Mutations in a minibinder against a DUF6966 domain-containing protein

The target was a DUF6966 domain-containing protein: MDAATSLEQSLRELNALLTSVGETYWAQWAARAAARIAAGGDAGDVRGVFGGMGSFSDLVIHPANGHAITDDQVAAVNRQLDELRQRIYAESQAV

The starting binder was: SDEEVEKIIDLLAIIIEKADNLELLEILLRIALRLAGKAEKEKHRKKFQHLAKEAKRKIEKAEAQ

Predicted structure:
Amino acid sequence: MDAATSLEQSLRELNALLTSVGETYWAQWAARAAARIAAGGDAGDVRGVFGGMGSFSDLVIHPANGHAITDDQVAAVNRQLDELRQRIYAESQAV
Amino acid sequence: SDEEVEKIIDLLAIIIEKADNLELLEILLRIALRLAGKAEKEKHRKKFQHLAKEAKRKIEKAEAQ
Repeated sequence: MDAATSLEQSLRELNALLTSVGETYWAQWAARAAARIAAGGDAGDVRGVFGGMGSFSDLVIHPANGHAITDDQVAAVNRQLDELRQRIYAESQAV
Repeated sequence: SDEEVEKIIDLLAIIIEKADNLELLEILLRIALRLAGKAEKEKHRKKFQHLAKEAKRKIEKAEAQ
């Protein structure tokens, strides 16, 4: 599977996760990014959200942040998010 | 005021850096997230969100041990 296809799939997984927990802003971004990659766009905008204070890299899924999860779900959900972030950043380097 | 908010950010950063137990780190995480939600300026919201991430990172490190 080529890098663009892998990146698109990972972004759609991110969209599904973020939608499931009520993180609307980044879910919508993930859907738009996936569509752009599917249309042949490059990953520059994807790499760009990892930089800077308060960026996507700083997102924490938590009930105190308005997310639709319970306290006992915080650890597992954020591990999933961390794994997706790492994978997406790595895949974005080849697109 | 901006000066007061910046002092709170600096203090919270020091406290999170020095915190060494999970109970305190969980409290600091919630504080940082609530302060990010209340921040009137985007520059302050971003700084509080970063502090929340640092607290969460330390929690994850401690839980992996």

Every structure and effect on binding described here was predicted by computer rather than measured.

1. The first candidate carried H50→K + K56→E, both in the binder's third helix. H50 had rested against target M53 and hydrogen-bonded to target D58, while K56 had lain against target V60 and N78. It ranked worse than the start, which remained the incumbent. No reliable bound structure emerged, so neither mutation could be singled out.

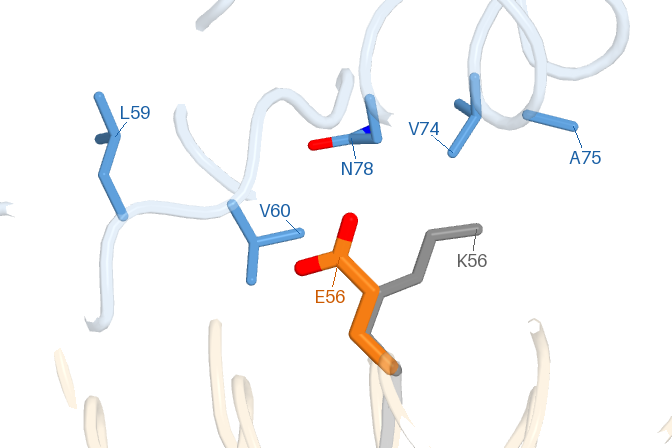
K56→E overlaid on the incumbent's pose near target V60, V74 and N78, with the old side chain gray, the new one orange and target residues blue. Dashes in these pictures mark polar contacts in a single prediction; the text counts only contacts that most of the models share.

2. Next came L29→F + K46→E + K47→R + Q49→M. In the binder's second helix, L29 had touched target H62; in the third, K46 had met target G54, K47 target M53, and Q49 had hydrogen-bonded to the backbone of target D58. This was a far poorer predicted binder. Its placement was uncertain, leaving the cause unresolved.

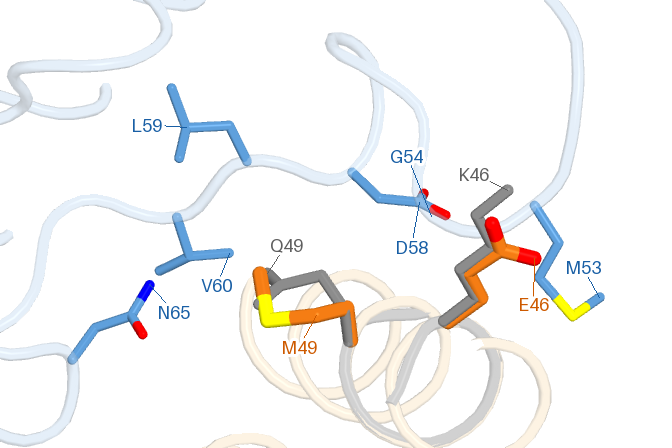
Q49→M + K46→E overlaid on the incumbent's pose near target M53, G54 and D58.

3. R34→E reversed a charge in the second helix, where arginine had made no lasting contact with the target. The candidate ranked better and became the incumbent. The glutamate only grazed target A64, and binder R30 came away from target H62, so the contacts did not explain the gain.

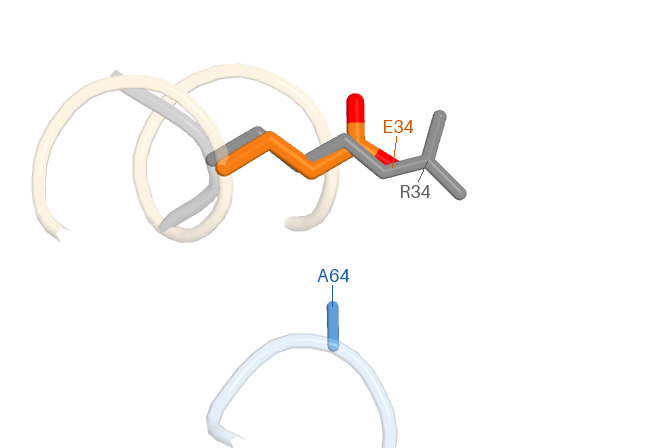
R34→E beside target A64.

4. L33→A + Q49→D shortened two side chains. L33, in the second helix, had nestled against target loop residues H62, A64 and N65, and Q49 had bonded to the backbone of target D58. The pair ranked far worse and could not be placed with confidence. Lost leucine packing was a plausible cause, as was an aspartate near the acidic D58.

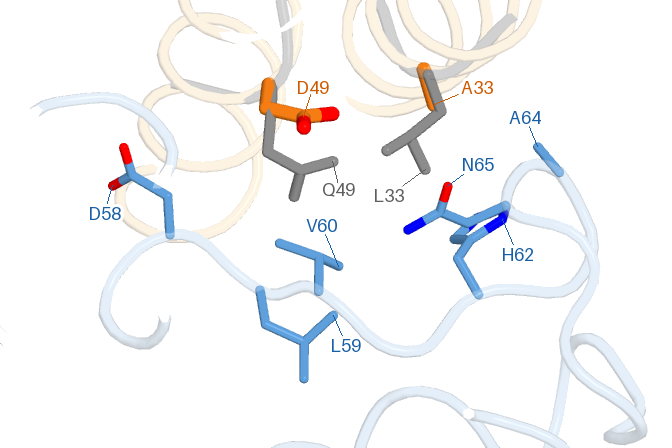
L33→A + Q49→D overlaid on the incumbent's pose near target D58, H62, A64 and N65.

5. K53→H + E60→Q altered the third helix. K53 had leaned on target D58 and V60 and formed a salt bridge with D82, close to the target's positive R85; E60 had sat near the negative D82. The result was a far better predicted binder and the new incumbent. H53 kept the packing and hydrogen-bonded to target D58 and the S57 backbone, while Q60 hydrogen-bonded to D82. Binder K56 left target N78 to pair with D82, nearing R85. Reduced repulsion at D82 may have helped, but the mutations were not separated.

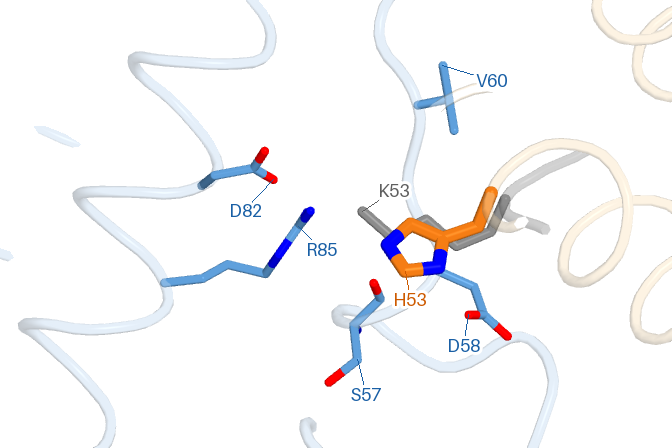
K53→H with target S57, D58, V60, D82 and R85.

6. The next candidate combined N21→E + Q49→E + K56→Y + Q60→E. N21, in a binder loop, had no stable partner. Q49 had by now settled against target G54 and D58, K56 had contacted target V60 and D82, and Q60 had bonded to D82. It ranked better, and all four mutations were carried forward. Y56 spread across target V60, V74 and N78, while E21 made no steady contact, E49 only brushed G54 and D58, and E60 again faced the like charge of D82. Binder R57 paired with D82 near target R85, and binder K47 left target M53. An aromatic ring covering the valines was an attractive explanation, though tyrosine was never tested alone.

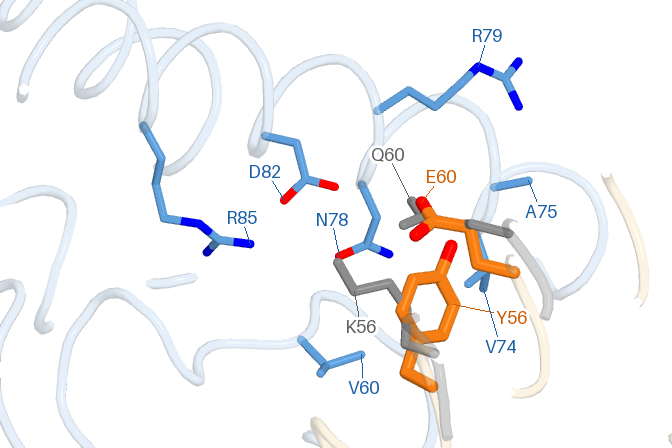
K56→Y + Q60→E with target V60, V74, N78 and D82.

7. H53→K restored lysine where histidine had touched target D58 and V60 and bonded to the target's S57 backbone. The reversal was predicted to be advantageous and gave a new incumbent. Lysine retained the packing but lost the hydrogen bond and approached target R85, while binder R57 moved away from both D82 and R85. These contacts offered no clear reason, but the result cautioned against crediting histidine for the gain in candidate 5.

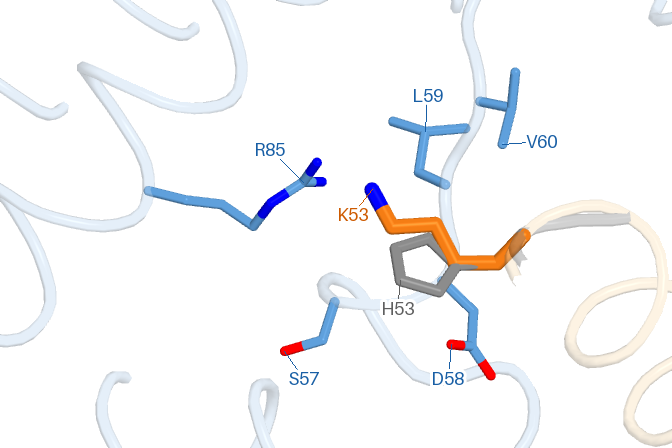
H53→K with target S57, D58, V60 and R85.

8. A62→L enlarged a residue near the end of the third helix that had no regular contact with the target. It ranked about the same and was not kept. Leucine found no partner either, which probably explained the indifference, although a salt bridge that binder R30 had acquired with target D71 disappeared.

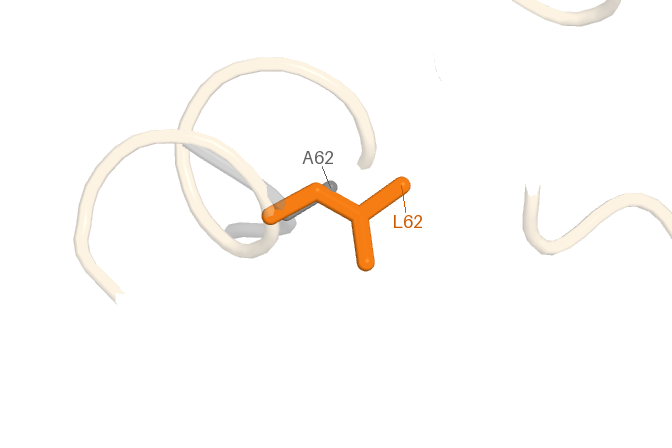
A62→L, with no target residue close enough to be drawn.

9. L33→R put a long, positive side chain in place of the leucine lying against target H62, A64 and N65. It was predicted to be severely damaging. No dependable pose was obtained, but this snug site probably could not accommodate a bulky charged group that prefers water.

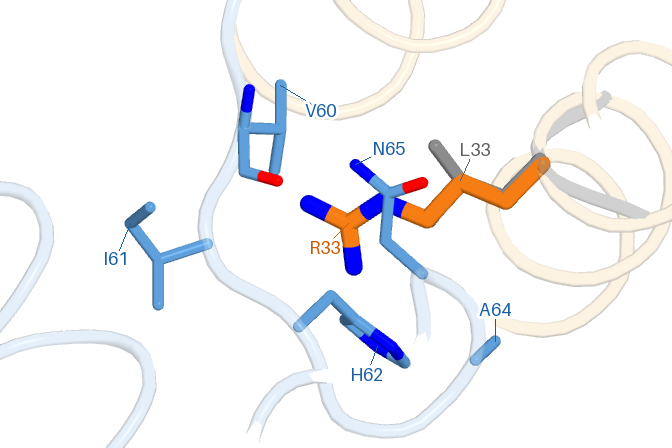
L33→R overlaid on the incumbent's pose near target H62, A64 and N65.

10. L33→E + H50→K + Y56→K + K61→E spanned the second and third helices. On the target, L33 had covered H62, A64 and N65, H50 had engaged M53 and D58, and Y56 had covered V60, V74 and N78; binder K61 had no consistent contact. The candidate ranked far worse, with no trustworthy bound arrangement. Placing charges at several packing sites likely contributed, in unknown shares.

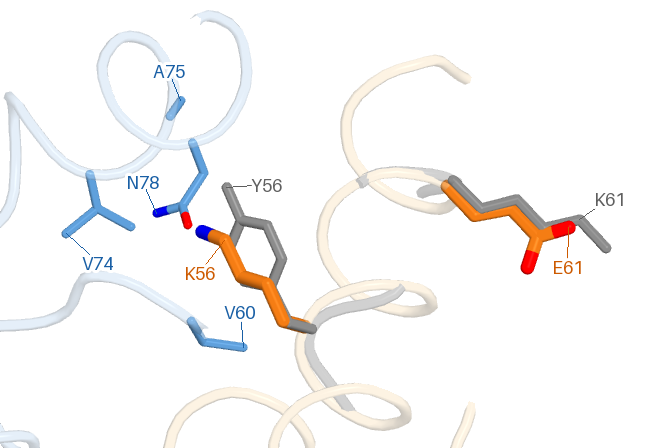
Y56→K + K61→E overlaid on the incumbent's pose near target V60, V74 and N78.

11. H50→K was then made alone, replacing the ring that touched target M53 and D58 and hydrogen-bonded to the latter. This was a poorer predicted binder. Lysine still reached M53, as binder K47 now did, but lost both the packing and the bond with D58. Histidine's shape and bonding geometry apparently suited that aspartate better than a flexible positive charge did.

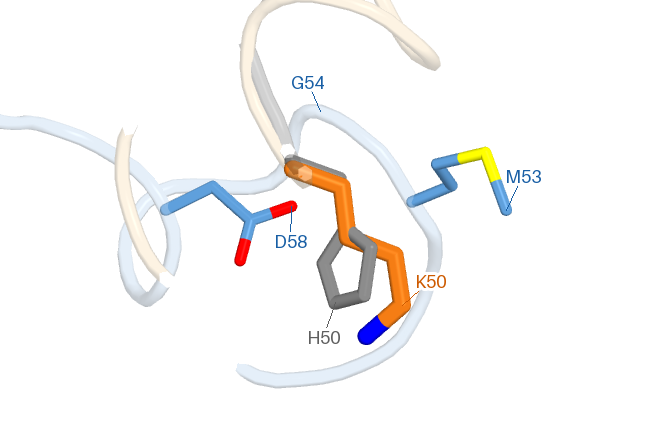
H50→K with target M53, G54 and D58.

12. L33→E, also alone, brought a negative charge to the leucine's place against target H62, A64 and N65. The candidate ranked far worse, and its position on the target was unsettled. Since arginine had also fared badly, the site seemed to need nonpolar packing rather than a charge of either sign.

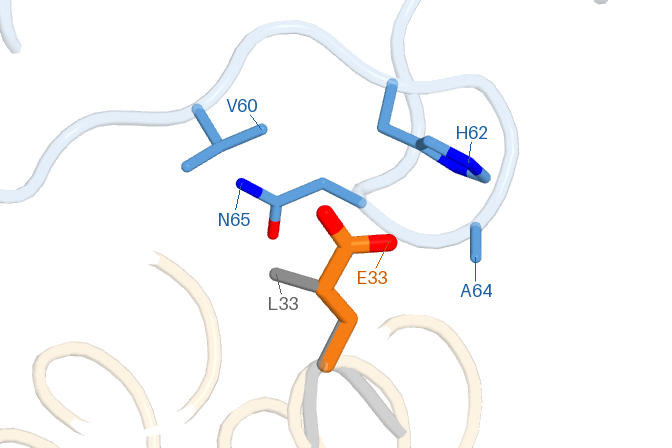
L33→E overlaid on the incumbent's pose near target V60, H62, A64 and N65.

13. A52→M lengthened a third-helix residue that had only just reached target V60. The mutation was predicted to be highly damaging. With no reliable complex to inspect, crowding was only an inference: alanine's light contact may have marked a gap too narrow for methionine.

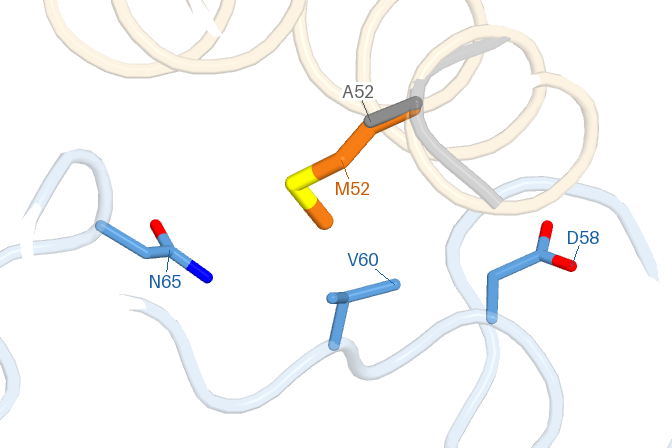
A52→M overlaid on the incumbent's pose near target D58, V60 and N65.

14. R30→D + L33→S + K46→L + K53→R followed. In the incumbent, R30 had lain against target H62 and A64 and paired with target D71. L33 had met target H62, A64 and N65, K46 target M53 and G54, and K53 target D58 and V60. The combination was a far poorer predicted binder. D30 hydrogen-bonded to H62 but gave up A64 and D71, S33 lost N65, and L46 lost M53. R53 added bonds to target D82 and the S57 backbone. Elsewhere, the backbone of binder G37 bonded to N65, and binder Y56 slipped off target V74. The new polar bonds seemingly could not repay the thinner packing.

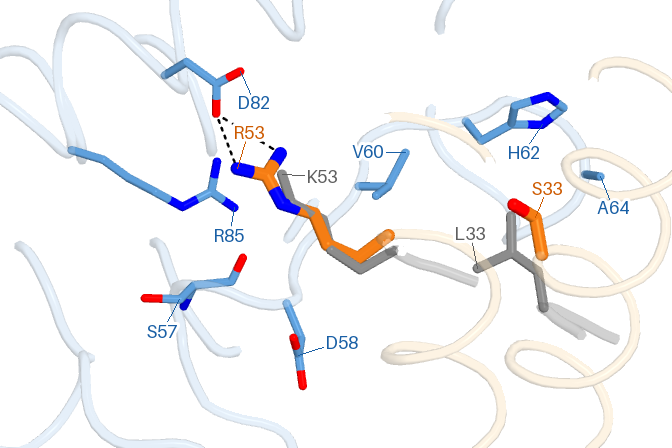
K53→R + L33→S with target S57, D58, V60, H62, A64 and D82.

15. E4→R + K7→R + L33→E + H50→K changed two first-helix residues without steady target contacts, along with the leucine against target H62, A64 and N65 and the histidine against target M53 and D58. It ranked far worse. The binder adopted a different pose, in which R4 hydrogen-bonded to the M53 backbone while R7, E33 and K50 had no lasting partners. The mutations at 33 and 50, each damaging alone in the predictions, probably undid the original fit.

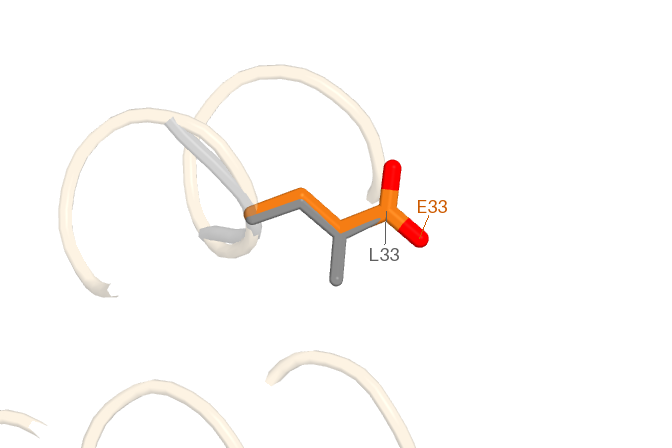
L33→E with the incumbent overlaid on the candidate's pose and no target residue close enough to be drawn.

16. K53→R kept the positive charge of a lysine that had lain on target D58 and V60, near target R85. It was predicted to be tolerated, ranking about level, and the incumbent stayed. Arginine preserved that packing and added a hydrogen bond to the target's S57 backbone and a salt bridge with target D82, still close to R85. The cost of stripping water from these groups may have offset the extra bonds.

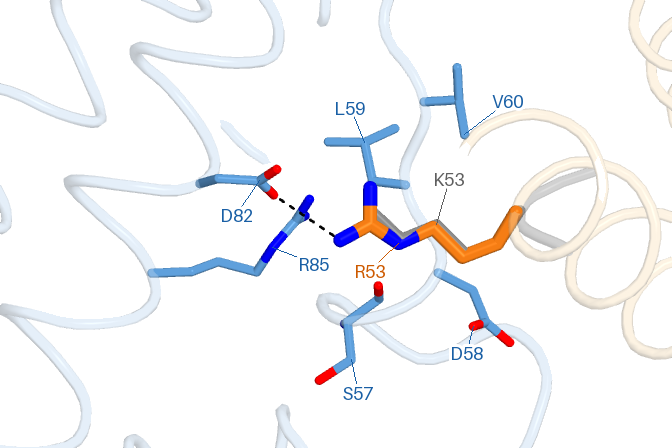
K53→R with target S57, D58, V60, D82 and R85.

The best design overall was candidate 7, which ranked far better than the start and had a confidently predicted interface. With positions 53 and 60 back at their starting residues, it carried N21→E + R34→E + Q49→E + K56→Y: SDEEVEKIIDLLAIIIEKADELELLEILLRIALELAGKAEKEKHRKKFEHLAKEAYRKIEKAEAQ

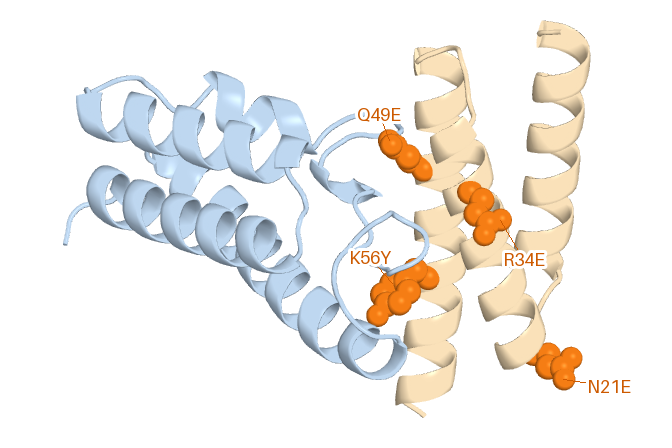
The whole final complex, with the target pale blue, the binder pale orange and side chains that differ from the start as orange spheres.

The predictions favored a binder whose second and third helices fitted closely against the target from M53 to N65. On the second helix, they favored nonpolar leucine at 33 against target H62, A64 and N65. Beside it, L29 touched H62 and R30 paired with target D71, though neither was varied alone.

On the third helix, they favored histidine at 50 against target M53 and D58, a small residue at 52, and lysine or arginine at 53 across target D58 and V60. Tyrosine at 56, over target V60, V74 and N78, and lysine at 46, against target M53 and G54, had support only from combined mutations. The predictions argued against a charge at 33, lysine at 50, bulk at 52, and giving up close packing in exchange for extra polar bonds.